# Nanobody variants against a Thalassobaculum response regulator receiver domain-containing protein

Target: MTKICLVEDDPDLRENLAVVLGRADYDVRTASNGVHAIPMLLDWRPDMVVCDMLMPDGEGFEVLRSVQSTLPDTSFVMMSGAIGEVADVLEAARLLGADAILRKPFTPDELLETLARLRNQARTAVNVSAT

Starting nanobody, numbered sequentially: EVQLVESGGGLVQAGGSLRLSCAASGSISGALLAGWYRQAPGKQRVVVASITSGLLAGYSNSVKGRFTISRDNAKNTVYLQMNSLKPEDTAVYYCWLFFSVESYYWGQGTQVTVSS

All structures and binding changes were computed, and none was measured experimentally.

## L to F at position 32, S to R at 53, L to F at 56

Binder L32 (CDR1) contacted target G58. In CDR2, S53 had no stable partner, and L56 lay against target L64, R65, Q68 and L96. The variant ranked higher and became the baseline. F32 added target D57, R53 hydrogen-bonded to that residue's backbone, and F56 kept the leucine's partners. The new bond or larger nonpolar surfaces may have helped.

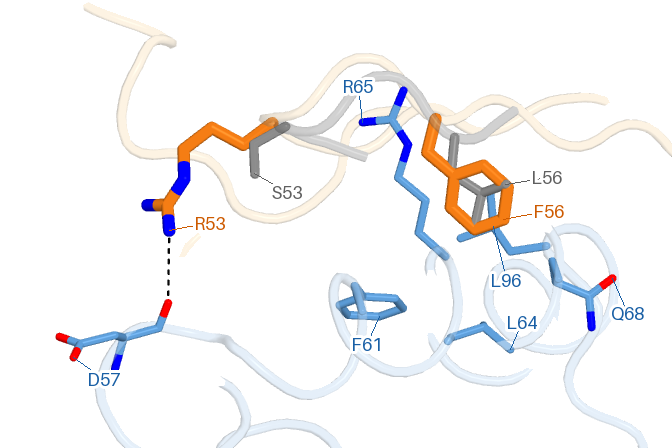
Substitutions at 53 and 56 near target D57, R65 and L96, with old side chains gray, new ones orange and target residues blue. Here and below, any dashes link polar atoms that lie close in one sampled model; the text follows the consensus of the predictions, so the two can differ.

## S to Y at position 50, F to G at 98, V to R at 101

S50 (CDR2) touched target A92. In CDR3, F98 met target L54 and V89, and V101 met target A82. Predicted binding was weaker. Y50 bonded to the target D88 backbone, G98 lost contact, and R101 formed a salt bridge with target D52 but approached target K104. Charge repulsion or bulk at 50 possibly outweighed the gains.

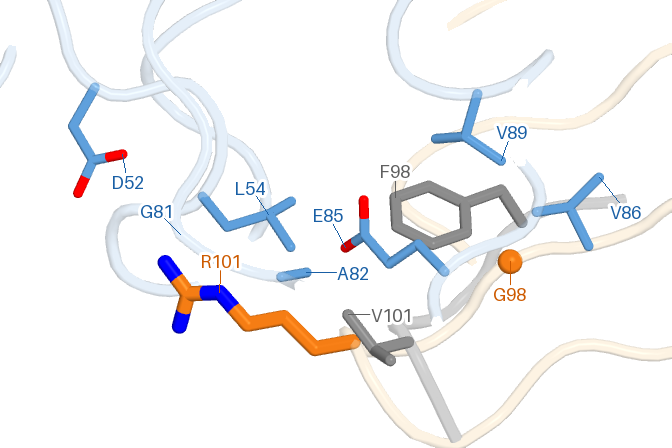
Substitutions at 98 and 101 near target D52, L54 and V89.

## L to S at position 33, A to W at 57, V to F at 101

L33 (CDR1) rested on target F61, V89 and A92, A57 (CDR2) grazed target L96, and V101 touched target A82. This variant ranked far lower, with no reliable placement. A small polar residue at 33 plausibly left the hydrophobic patch uncovered, though either new ring could have interfered.

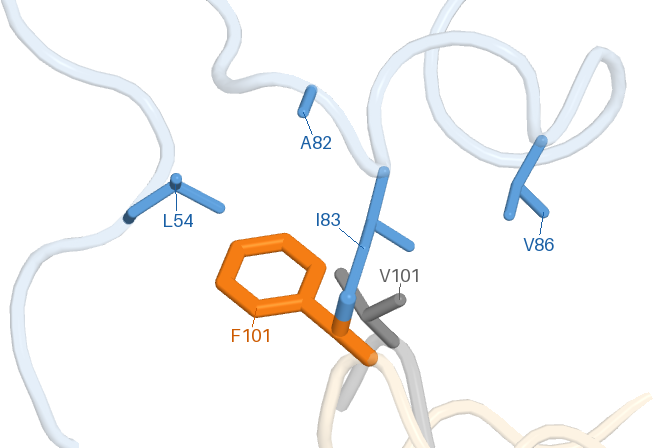
The substitution at 101 near target L54, A82 and I83.

## S to H at position 50, F to T at 56, G to V at 58

S50 met target A92, F56 covered target L64, R65, Q68 and L96, and binder G58 (CDR2) skimmed target L95 and L96. The set was computed to be highly unfavorable, and its pose was uncertain. Crowding at 50 or 58, or lost coverage at 56, could have been responsible.

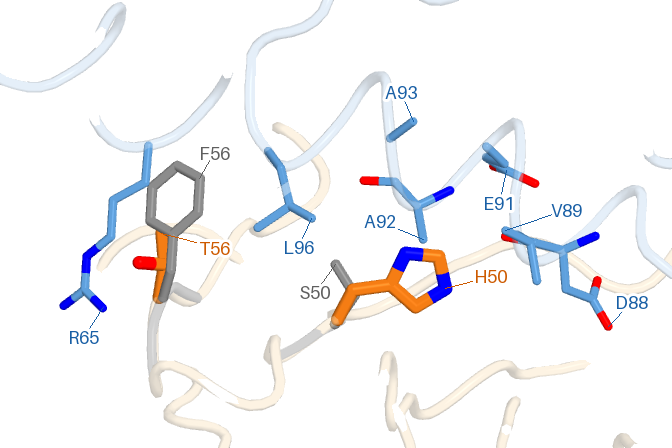
Substitutions at 50 and 56, overlaid on the baseline pose, near target R65, A92 and L96.

## R to Y at position 53, F to L at 56, W to Y at 96

R53 bonded to the target D57 backbone, F56 occupied its site by target L64, and W96 (CDR3) spanned target D88, V89 and A92. The variant ranked worse. Binder L56 retained the same partners, but Y53 disengaged and Y96 only brushed target A92, making those two the likelier causes.

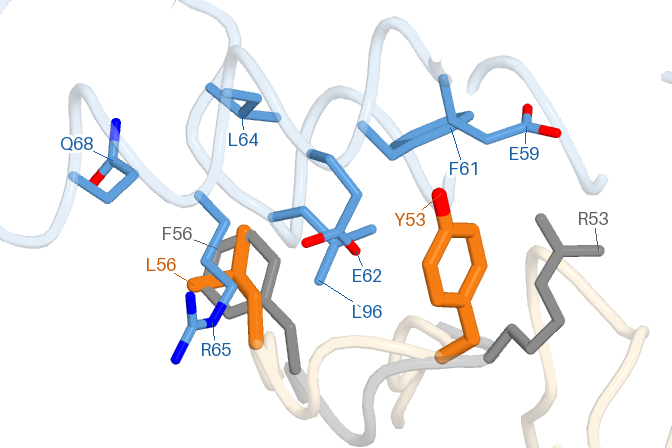
Substitutions at 53 and 56 near target E62, R65 and L96.

## F to L at position 32, T to S at 52, F to L at 56

F32 touched target D57 and G58, T52 (CDR2) met target F61 and L96, and F56 lay by target L64. The combination was predicted to be neutral. L32 kept only target G58, S52 made marginal contacts, and L56 held its site. Both rings thus seemed dispensable, hinting that R53 had driven the first gain.

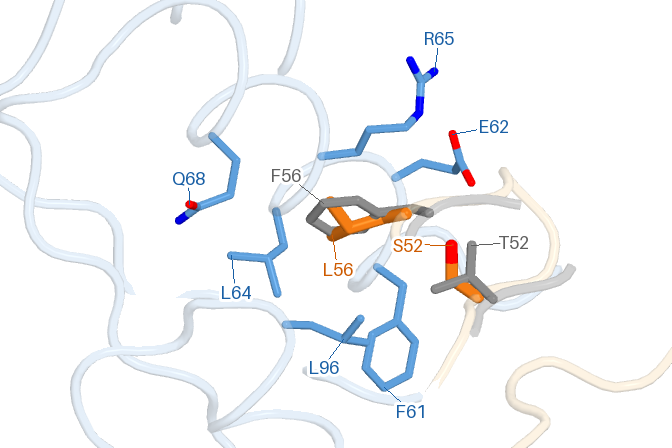
Substitutions at 52 and 56 near target F61, R65 and L96.

## L to M at position 55, G to E at 58, Y to F at 104

L55 (CDR2) grazed target R65, and binder G58 grazed target L95 and L96. Y104 (CDR3) contacted target D88 and V89, hydrogen-bonding to the former. Predicted binding was much weaker, with no dependable pose. A carboxylate at 58 probably suited the neighboring leucines poorly, and F104 lacked the bonding hydroxyl.

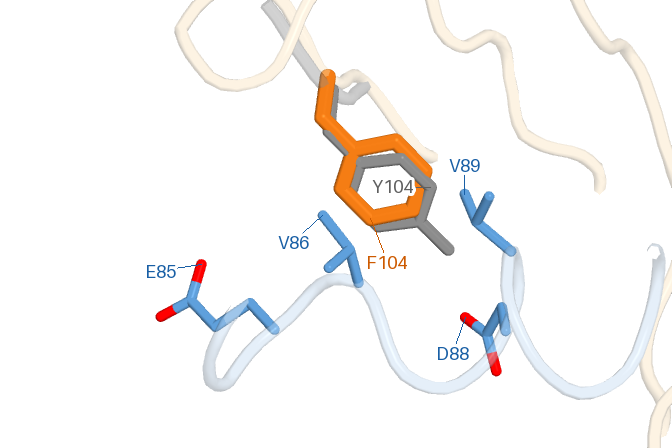
The substitution at 104, overlaid on the baseline pose, near target D88 and V89.

## L to D at position 33, F to L at 98, Y to F at 104

L33 and F98 both touched target V89, alongside target F61 and L54 respectively, while Y104 bonded to target D88. These substitutions were predicted to be strongly deleterious, leaving the binding geometry unresolved. The cost of burying aspartate against a nonpolar surface made position 33 the main suspect.

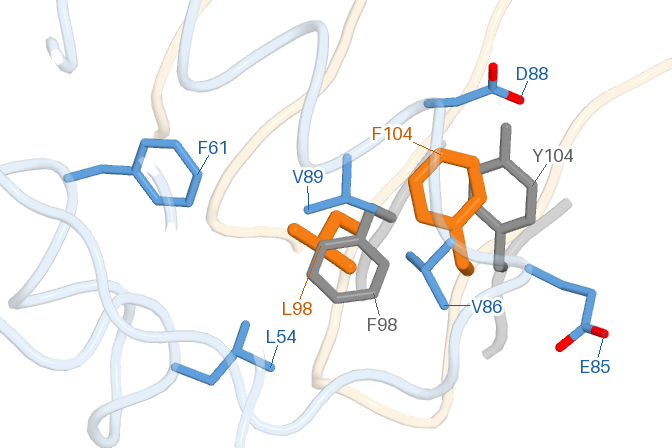
Substitutions at 98 and 104 near target L54, D88 and V89.

## F to W at position 32, L to V at 33, Y to F at 104

F32 met target D57 and G58, L33 reached target F61, V89 and A92, and Y104 bonded to target D88. The variant ranked lower. W32 added target E59 and E62, but V33 kept only target F61, and F104 lost the bond. Binder G54 also lost its backbone bond to target R65. Extra peripheral contact apparently could not offset a looser center.

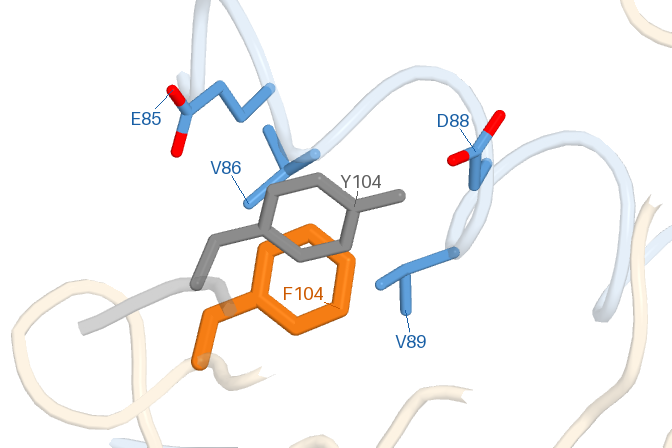
The substitution at 104 near target V86, D88 and V89.

## A to T at position 57, F to Y at 98, Y to H at 104

A57 skimmed target L96, F98 met target L54 and V89, and Y104 engaged target D88 and V89. The ranking was about unchanged. T57 and Y98 preserved their contacts, whereas H104 disengaged and framework R45 lost its salt bridge to target D88. Binder Y37 and W106 picked up that aspartate, perhaps compensating.

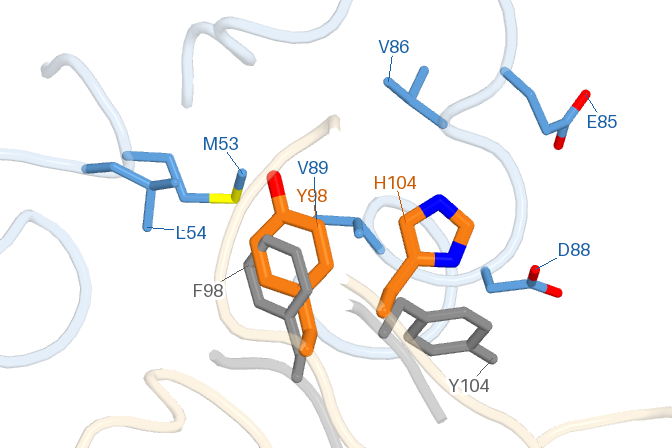
Substitutions at 98 and 104 near target L54, D88 and V89.

## L to F at position 33, S to V at 50, V to A at 101

L33 touched target F61, V89 and A92, S50 target A92, and V101 target A82. Predicted binding stayed about level. F33 traded target V89 for L96, V50 added target L95 and L96, and A101 shifted to target I83. Binder Y104 let go of target D88, possibly cancelling the added hydrophobic contact.

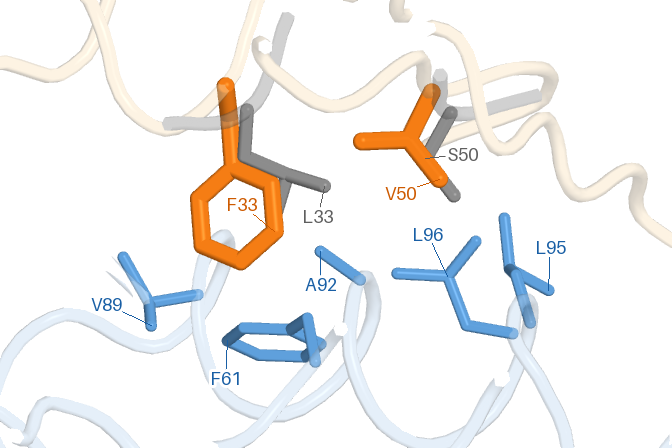
Substitutions at 33 and 50 near target F61, A92 and L96.

## F to W at position 56, A to Y at 57, V to M at 101

F56 lay against target L64, R65, Q68 and L96, A57 grazed target L96, and V101 touched target A82. The variant ranked far worse. W56 and Y57 kept the same partners, and M101 added target L54 and V86. Binder T52 and Y104 lost some packing, but the contacts did not explain so large a drop.

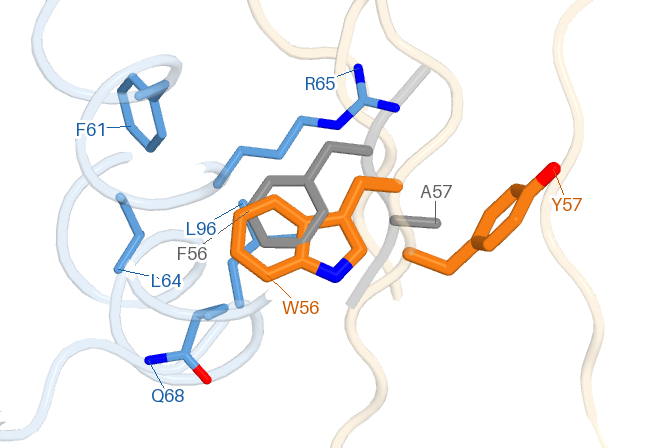
Substitutions at 56 and 57 near target R65, Q68 and L96.

## F to Y at position 32, L to I at 33, S to R at 50

F32 contacted target D57 and G58, L33 the patch around target F61, and S50 target A92. The result was computed to be very unfavorable, with no trustworthy pose. Arginine may have been too large for the site at 50, and isoleucine's branching may have fitted poorly at 33.

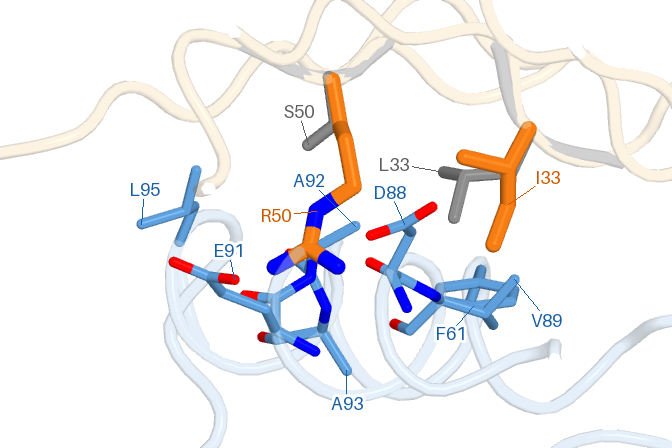
Substitutions at 33 and 50, overlaid on the baseline pose, near target F61, V89 and A92.

## F to L at position 56, G to Y at 58, Y to G at 104

F56 sat by target L64, binder G58 skimmed target L95 and L96, and Y104 engaged target D88 and V89. This variant ranked much lower and could not be placed with confidence. Since leucine had been tolerated at 56, bulk at 58 or side-chain loss at 104 seemed more likely responsible.

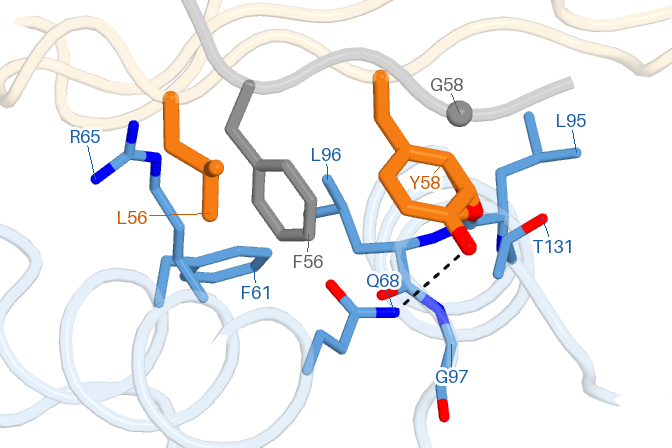
Substitutions at 56 and 58 near target R65, L95 and L96.

## S to G at position 50, G to A at 58, Y to F at 104

S50 touched target A92, binder G58 lay near target L95 and L96, and Y104 bonded to target D88. Predicted binding weakened. A58 contacted both leucines, but G50 left target A92 and F104 retained only target V89. Those losses may have dominated, or even a methyl at 58 may have hindered close approach.

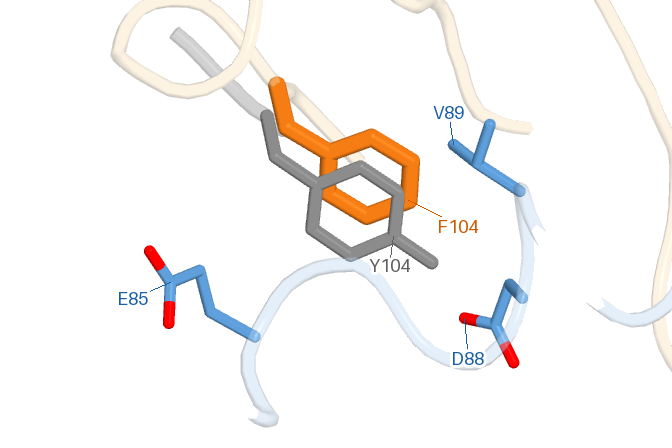
The substitution at 104 near target E85, D88 and V89.

## S to A at position 50, A to T at 57, F to L at 98

S50 met target A92, A57 grazed target L96, and F98 touched target L54 and V89. The set was predicted to be beneficial and became the baseline. A50 and T57 kept their partners, while L98 exchanged target L54 for I83. Alanine plausibly suited the nonpolar site better than serine, though no substitution was isolated.

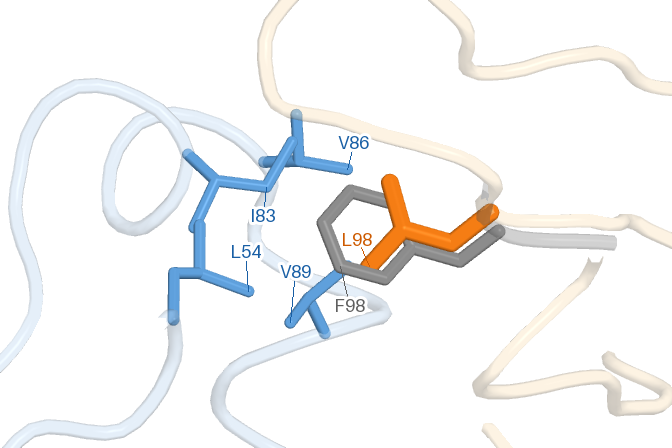
The substitution at 98 near target L54, I83 and V89.

## Y to L at position 59, L to S at 98, V to T at 101

Y59 (CDR2) brushed target L95, L98 touched target I83 and V89, and V101 now met target I83. The variant ranked higher and was carried forward. L59 and S98 made only faint contacts, and T101 had no stable partner. However, binder L33 regained target V89 and A92, and S100 hydrogen-bonded to target D57. A less bulky CDR3 may have let neighboring residues settle closer.

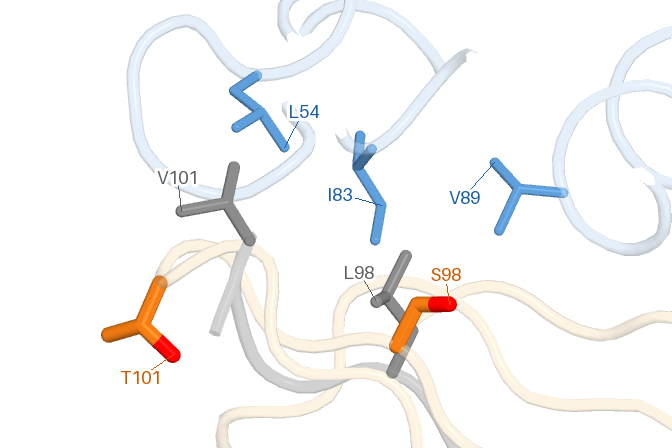
Substitutions at 98 and 101 near target L54, I83 and V89.

## What the predictions favor for this target

The last variant was the best overall, ranking far above the start with a confidently modelled interface.

Final nanobody: EVQLVESGGGLVQAGGSLRLSCAASGSISGAFLAGWYRQAPGKQRVVVAAITRGLFTGLSNSVKGRFTISRDNAKNTVYLQMNSLKPEDTAVYYCWLSFSTESYYWGQGTQVTVSS

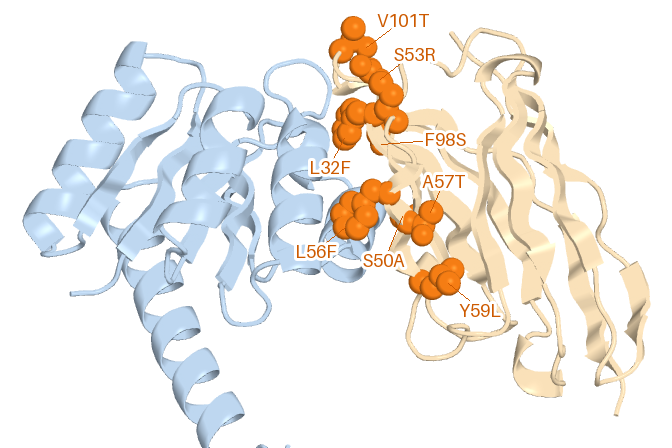
The final complex, with the target pale blue, the binder pale orange and side chains differing from the start as orange spheres.

The predictions favored hydrophobic coverage of target F61, V89, A92, L95 and L96, supplied by binder L33, V47, T52, W96 and a small residue at 50, alanine in the best design. Phenylalanine was tolerated at 33, and either phenylalanine or leucine served at 32 and 56.

Polar contacts surrounded this patch. Binder R53 and S100 bonded to target D57, the G54 and L55 backbones to target R65, and R45 and Y104 to target D88, although the D88 bonds were lost in neutral variants. Positions 98 and 101 did well with small polar residues.

Because substitutions came in groups, individual effects remained inferences. The predictions argued against polar or beta-branched residues at 33, large residues at 50, aromatics at 57, phenylalanine at 104 and any replacement of glycine at 58, each of which appeared only in lower-ranking variants.